Client: Which surface does my nanobody cover on its target, a Dabb family protein from unclassified Aureispira?

The target sequence is MGCKLEKMLRHIVLFKIFDPEHNIPKAMAFFYTLPEIEEVQHFSLQQDQDSILLYTEFESKAALKIYLEHDIHTEVKRNTERLIEEKKIFDF

The starting nanobody is QVQLVESGGGLVQAGGSLRLSCTASGRTSSLIAIAWFRQAPGKERDRVSAIYLEGGVTWYHDSVKGRFTISRDNAKNTVYLQMNSLKPEDTAVYYCAAMDRSIIRPGRPWAYWGQGTQVTVSS

Backbone model:
């Protein structure tokens, strides 16, 4: 008897934030709108002194593409990009 | 369990003002955000404003920036939406919603919703 394991695509982003005391709360508020996007299957945010870890899961690369192109994601990017000093993306 | 109760809706002439209140009760310690949404007949529900409770950071939809102000009374577990310079297109049922750190559901991250309060702006 065979089993297929269904594996979610993990999309993880580590953001380093300029002026973190002031800007982390602002970035977090925008990031909390991302789970309104239907394709997001799991969502969590963690913060450190100067960093935010955004953890998301998707059913497929196609679902991730829809998320990245979604109007909500575009608005979040537009409003947070000047706050971000550096980001690293881990997809697996 | 969290209950949200809105108040302050009503009928107002264009250019007027209203203040909506959202009072949270129950197990409120894990709430991280309160938002106001609105839904006009035949339209989808839209987020109007939000406040992130841990830092007081606010967000506004472009259509209400400069006219609406969201604020919080820490002692009363109450969030307000001050709506100034009201326009007929602001007519809608206004809902408050809360996001709970422990229950962020995919596609529906706002765990708790009030029953809504009608705002009608006459021309």
């Amino acid at each position: 008897m065979g089993c297929k394991l269904e594996k979610m695509l993990r999309h993880i982003v580590l953001f380093k934030i300029f002026d973190p005391e002031h800007n982390i709360p602002k970035a977090m508020a925008f990031f909390y709108t991302l789970p309104e996007i239907e394709e997001v299957q799991h969502f969590s945010l963690q913060q450190d002194q100067d960093s935010i870890l955004l953890y998301t899961e998707f059913e497929s690369k196609a679902a991730l593409k829809i998320y990245l192109e979604h109007d909500i994601h575009t608005e979040v990017k537009r409003n947070t990009e000047r706050l971000i000093e550096e980001k690293k993306i881990f997809d697996f | 369990q969290v209950q949200l109760v809105e108040s302050g809706g009503g009928l107002v002439q264009a250019g007027g003002s209203l203040r909506l209140s959202c009072t949270a009760s129950g197990r409120t310690s894990s709430l991280i955000a309160i938002a106001w949404f609105r839904q006009a007949p035949g339209k989808e529900r839209d987020r109007v404003s939000a406040i992130y409770l841990e830092g007081g950071v606010t967000w506004y939809h472009d259509s209400v920036k400069g006219r609406f102000t969201i604020s919080r009374d820490n002692a009363k577990n109450t969030v307000y939406l001050q709506m100034n310079s009201l326009k007929p297109e602001d007519t809608a049922v206004y809902y408050c919603a809360a996001m709970d750190r422990s229950i962020i559901r995919p596609g529906r991250p706002w765990a708790y919703w009030g029953q809504g309060t009608q705002v009608t702006v006459s021309s």

Consultant: It covers a helical face around the target's A29, Y32 and T33, the adjoining P35 and E36, and nearby F43 and E75. Numbering runs sequentially along each chain, without an antibody scheme. Every structure and binding effect here is computed, and none is measured. The reference is the best design so far, initially your starting sequence.

Client: Take W to F at position 59 in CDR2 and P to L at position 109 in CDR3. The binder's W59 touches the target's E75, and P109 rests on its P35 and E36. Does predicted binding rise?

Consultant: No, it stays about flat, so the reference stands. F59 moves to the target's F30 and T33, and L109 keeps the proline's partners. The binder's G107 and W110 lose hydrogen bonds to the target's P35 and E36, which may offset any gain in packing.

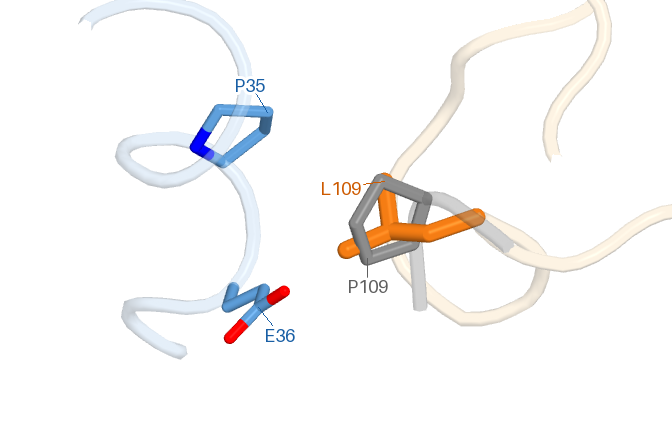
P to L at position 109 beside the target's P35 and E36, with the old side chain gray, the new one orange and target residues blue. Throughout, dashed lines are the polar contacts of just the one model drawn; the text follows the consensus of the predictions, so the two can differ.

Client: Next come A to M at position 33 in CDR1, P to G at position 106 and P to A at position 109. The binder's A33 has no steady contact, P106 touches the target's Q41, and P109 its P35 and E36. Does this variant enhance binding?

Consultant: Yes, it is predicted to enhance it greatly, and it becomes the reference. M33 reaches the target's Y32, G106 forms a backbone hydrogen bond with its V40, and A109 keeps P35 and E36. The binder's Y52 also picks up the target's P25. Methionine may fill a gap while losing the prolines lets CDR3 settle, but no single swap can take the credit.

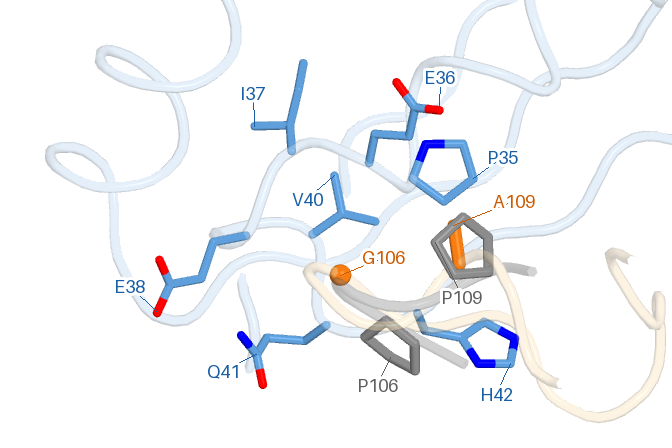
P to G at position 106 and P to A at position 109, near the target's P35, E36, V40 and Q41.

Client: What is your verdict on I to L at position 32 with G to E at position 106? The binder's I32 lies against the target's Y32, and G106 bonds to the backbone of its V40.

Consultant: Very unfavourable; predicted binding goes far down. No reliable bound arrangement emerges, so there are no new contacts to read. Leucine branches differently and may fit poorly, or glutamate may be repelled by the target's nearby E38.

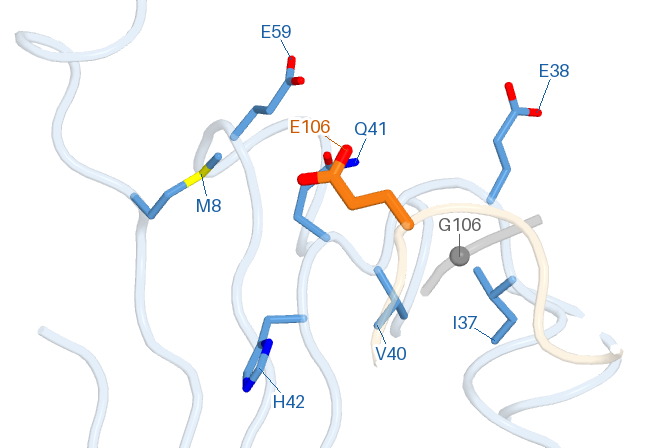
G to E at position 106, overlaid on the reference pose near the target's E38, V40 and Q41.

Client: The binder's A109 sits against the target's P35 and E36. Is it a worse binder than the reference after A to G at position 109?

Consultant: Yes, it is predicted to bind worse. G109 only grazes P35 and loses E36. Alanine's methyl group probably supplies useful packing, and glycine may also loosen the loop.

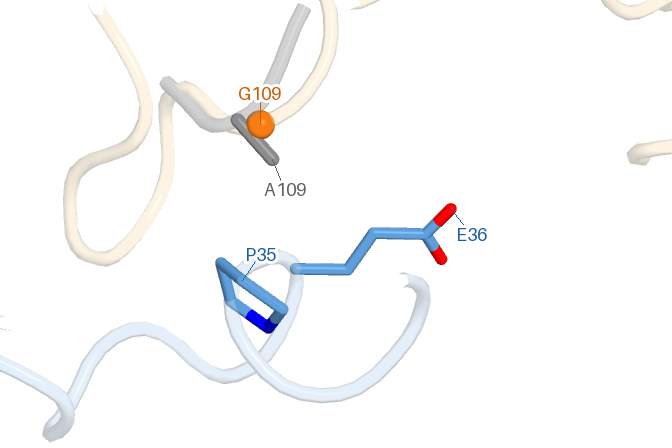
A to G at position 109 beside the target's P35 and E36.

Client: Should I to F at position 32 go into affinity maturation? That isoleucine contacts the target's Y32.

Consultant: No; it seems to undermine predicted binding severely, and the complex cannot be placed with confidence. Pairing aromatic rings sounds attractive, but this spot may suit only isoleucine's more compact shape.

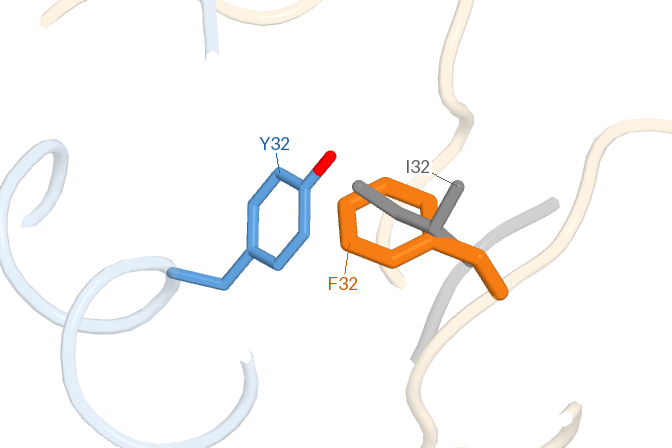
I to F at position 32 beside the target's Y32.

Client: Consider Y to L at position 52, I to R at position 104 and G to R at position 107. The binder's Y52 covers the target's P25, M28, A29 and Y32. I104 meets its Y32, P35 and F43, and G107 bonds to the P35 backbone. How would the interaction change?

Consultant: It would be much weaker, by prediction, with no trustworthy pose. Arginine at 104 brings charge into a hydrophobic patch, a plausible cause, though the lost ring or crowding at 107 could contribute.

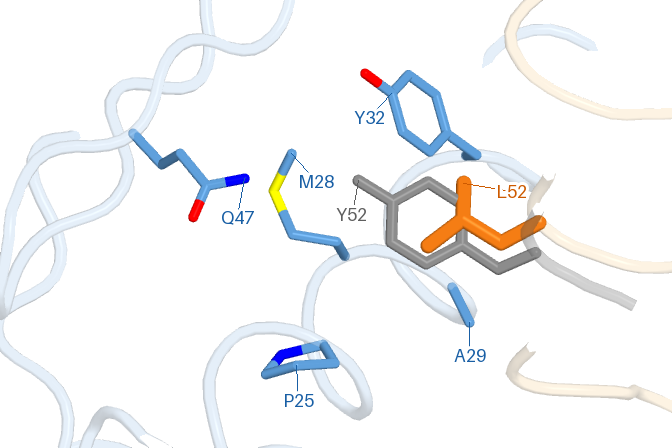
Y to L at position 52, with the target's P25, M28, A29 and Y32.

Client: Does binding rise after V to W at position 57 and I to M at position 104? The binder's V57 touches the target's P25, K26 and A29, and I104 its Y32, P35 and F43.

Consultant: No, it falls steeply in the prediction, and the binder finds no convincing placement. Both replacements are hydrophobic, which points to shape: tryptophan may be too bulky against the helix, or flexible methionine may fill isoleucine's place badly.

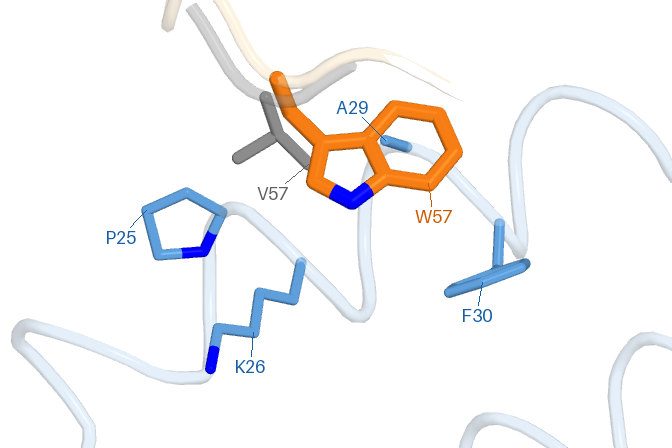
V to W at position 57, with the target's P25, K26 and A29.

Client: Now take T to P at position 58 and W to Y at position 110. The binder's T58 has no lasting contact, while W110 leans on the target's E36 and hydrogen-bonds to it. Does this variant enhance binding?

Consultant: Yes, modelled binding improves, and both swaps enter the reference. Y110 keeps the same interactions with E36, P58 still has no steady partner, and the binder's framework R47 now lies against E36 as well. Those contacts explain little. Proline might stiffen CDR2, or tyrosine might fit more neatly.

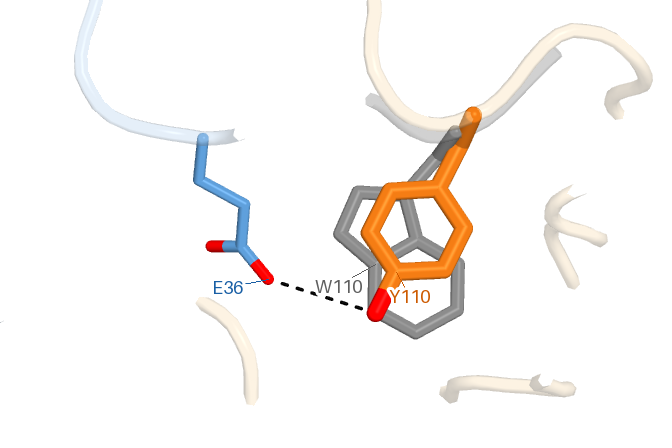
W to Y at position 110 beside the target's E36.

Client: What verdict would you give W to L at position 59? The tryptophan now touches the target's F30 and hydrogen-bonds to its E75.

Consultant: Strongly favourable; predicted binding goes well up, making this the reference. L59 nestles against the target's A29 and F30. The hydrogen bond goes, and the binder's D62 comes near the like-charged E75, yet the design gains. A closer hydrophobic fit to the helix probably outweighs both costs.

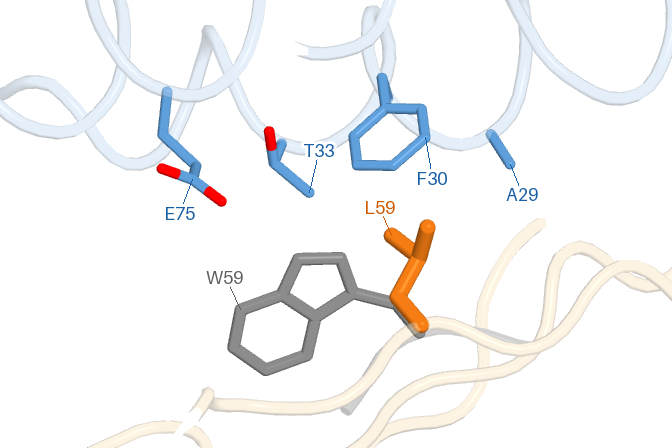
W to L at position 59, with the target's A29, F30, T33 and E75.

Client: Is the binder worse after R to K at position 105 and G to L at position 106? Its R105 brushes the target's P35 and V40, and G106 has the backbone bond to V40.

Consultant: No, it is predicted to bind about the same, and the reference stays. K105 makes a backbone hydrogen bond with the target's H42, L106 just skims its Q41, and the binder's M99 loses the target's P35. One bond may compensate for another, so the V40 link looks replaceable.

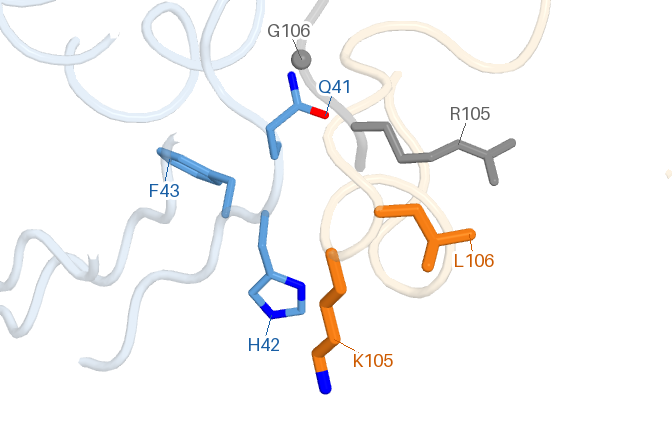
G to L at position 106 and R to K at position 105, with the old binder overlaid on the new pose near the target's Q41, H42 and F43.

Client: Should A to I at position 109 and Y to E at position 110 go into maturation? Both old residues touch the target's E36, with A109 also on P35 and Y110 supplying a hydrogen bond.

Consultant: No; the pair seems to undermine computed binding badly, leaving no credible complex. Glutamate would replace a hydrogen-bond donor with a negative charge facing E36. That is the likelier problem, since leucine at 109 fits in an earlier variant, but isoleucine is not cleared.

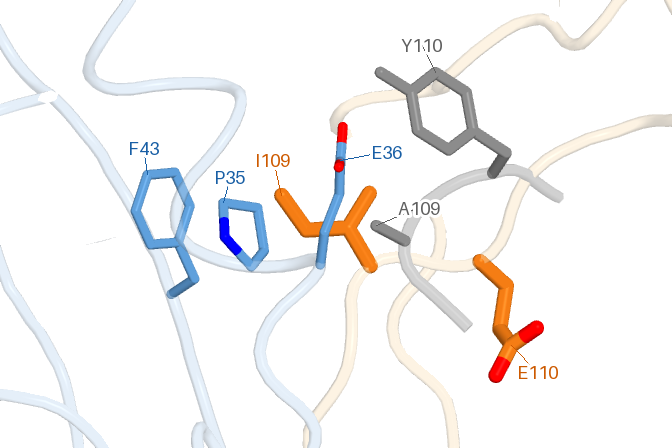
A to I at position 109 and Y to E at position 110, overlaid on the reference pose near the target's P35, E36 and F43.

Client: How would L to W at position 59 with G to P at position 106 change the interaction? L59 touches the target's A29 and F30, and G106 bonds to its V40.

Consultant: It is expected to weaken it greatly. W59 regains the target's E75 but gives up A29. P106 returns to its Q41 and lacks a backbone NH to donate. Even though the binder's D62 no longer sits close to E75, restoring these starting residues seems to undo the better fit.

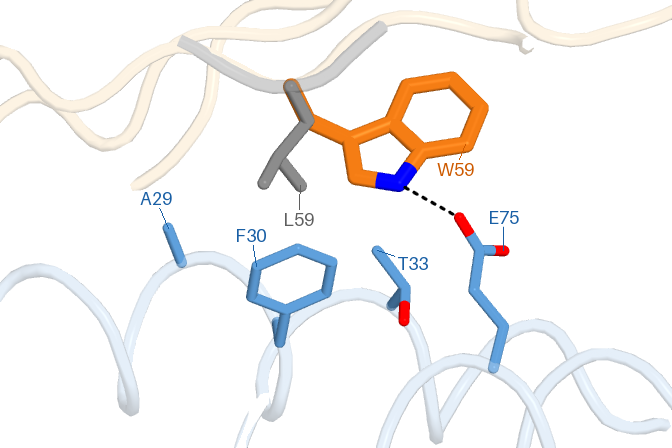
L to W at position 59, with the target's A29, F30, T33 and E75.

Client: Take M to R at position 33, E to Q at position 54 and V to L at position 57. The binder's M33 touches the target's Y32, E54 grazes its Q47, and V57 meets P25, K26 and A29. Does binding rise?

Consultant: No, the prediction drops sharply. R33 trades Y32 for a hydrogen bond to the A29 backbone, Q54 has no steady contact, and L57 keeps only A29. The binder's R47 also loses the target's T33, and L59 loses A29. The new bond apparently cannot repay so much lost packing, though the blame cannot be divided.

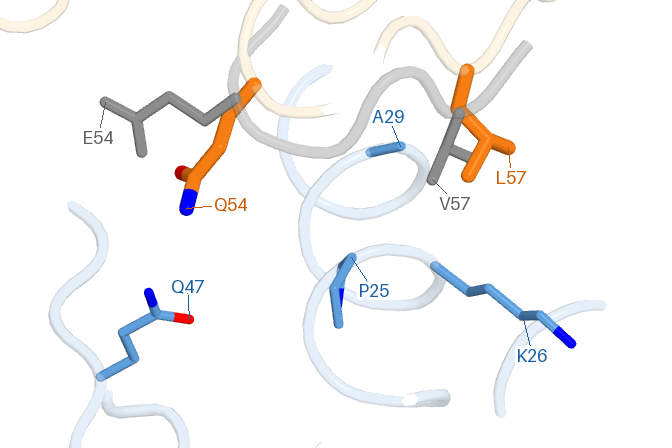
V to L at position 57 and E to Q at position 54, with the target's P25, K26, A29 and Q47.

Client: Does Y to L at position 52, with L to W at position 59 and I to G at position 104, enhance binding? The old residues cover the target's P25, M28, A29, F30, Y32, P35 and F43 between them.

Consultant: No, it reduces predicted binding drastically, and no dependable pose remains. Glycine removes the side chain bridging Y32, P35 and F43, while the other swaps probably disturb the fit along the helix.

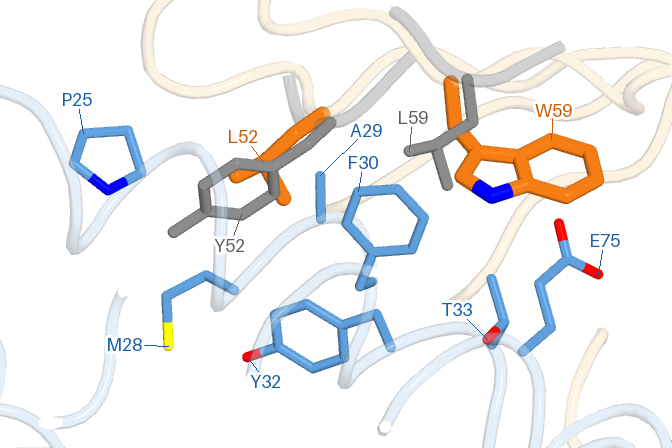
Y to L at position 52 and L to W at position 59, with the target's P25, M28, A29, F30 and Y32.

Client: What is the verdict on Y to L at position 52 alone? The ring spans the target's P25, M28, A29 and Y32.

Consultant: Unfavourable; modelled binding goes down. L52 keeps all but P25. Elsewhere the binder's V57 loses the target's K26, M99 loses P35, and I104 loses Y32, so the ring may help seat its neighbours. The milder drop suggests that the companion swaps add damage in the earlier variants containing L52.

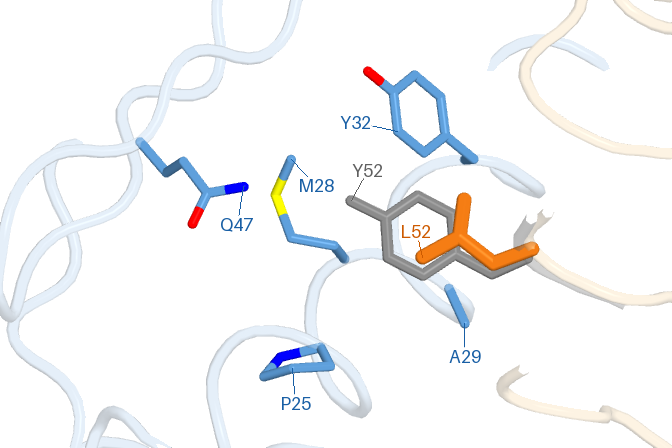
Y to L at position 52, with the target's P25, M28, A29 and Y32.

Client: Is the binder worse than the reference after Y to A at position 52, starting from those same ring contacts?

Consultant: Yes, it is predicted to bind worse. A52 reaches only the target's A29, and the binder's M99 again loses the target's P35. Like leucine, alanine seems too small to cover this stretch of helix.

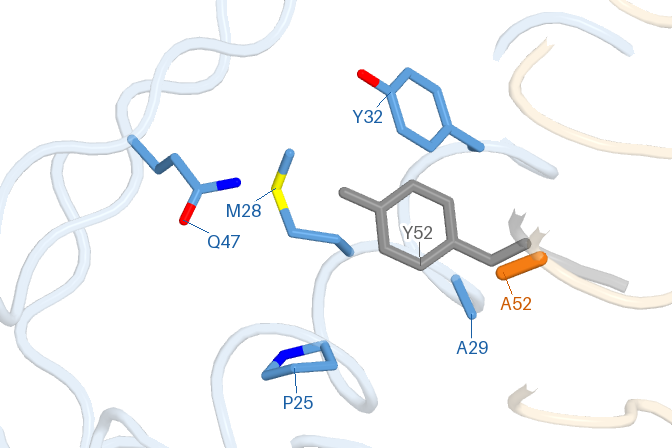
Y to A at position 52, with the target's P25, M28, A29 and Y32.

Client: Which design comes out best overall?

Consultant: The one carrying M33, P58, L59, G106, A109 and Y110. It has a confidently modelled interface and is predicted to bind far better than the start.

Its sequence is QVQLVESGGGLVQAGGSLRLSCTASGRTSSLIMIAWFRQAPGKERDRVSAIYLEGGVPLYHDSVKGRFTISRDNAKNTVYLQMNSLKPEDTAVYYCAAMDRSIIRGGRAYAYWGQGTQVTVSS

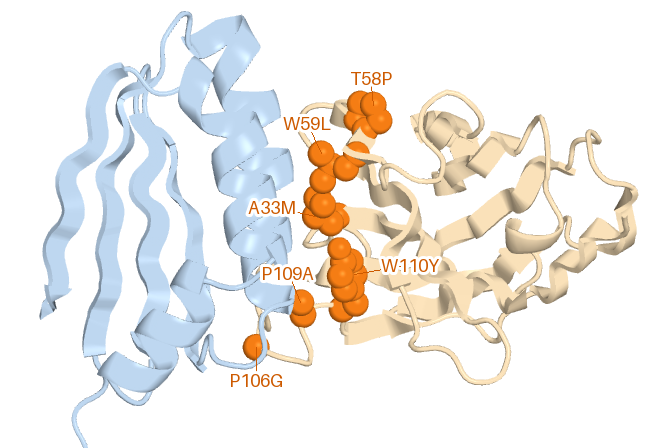
The whole final complex, with the target pale blue, the binder pale orange and side chains that differ from the start as orange spheres.

Client: What does this target want from a binder?

Consultant: The predictions favor closely fitted hydrophobic cover. The target's Y32 is ringed by the binder's I32, M33, Y52, M99 and I104, with I104 extending to the target's P35 and F43. Along the helix, they favor a broad ring at binder position 52, valine at 57, and leucine over tryptophan at 59. The target's E36 suits a salt bridge from R47, a hydrogen-bonding aromatic at 110, and at least a methyl group at 109. Position 106 does well as glycine and can accept leucine alongside K105.

They argue against phenylalanine at 32, shrinking 52 and glycine at 109. On evidence from combined swaps only, also avoid enlarging 57, replacing I104, arginine at 33 or 107, proline at 106, and acids at 106 or 110 near the target's glutamates.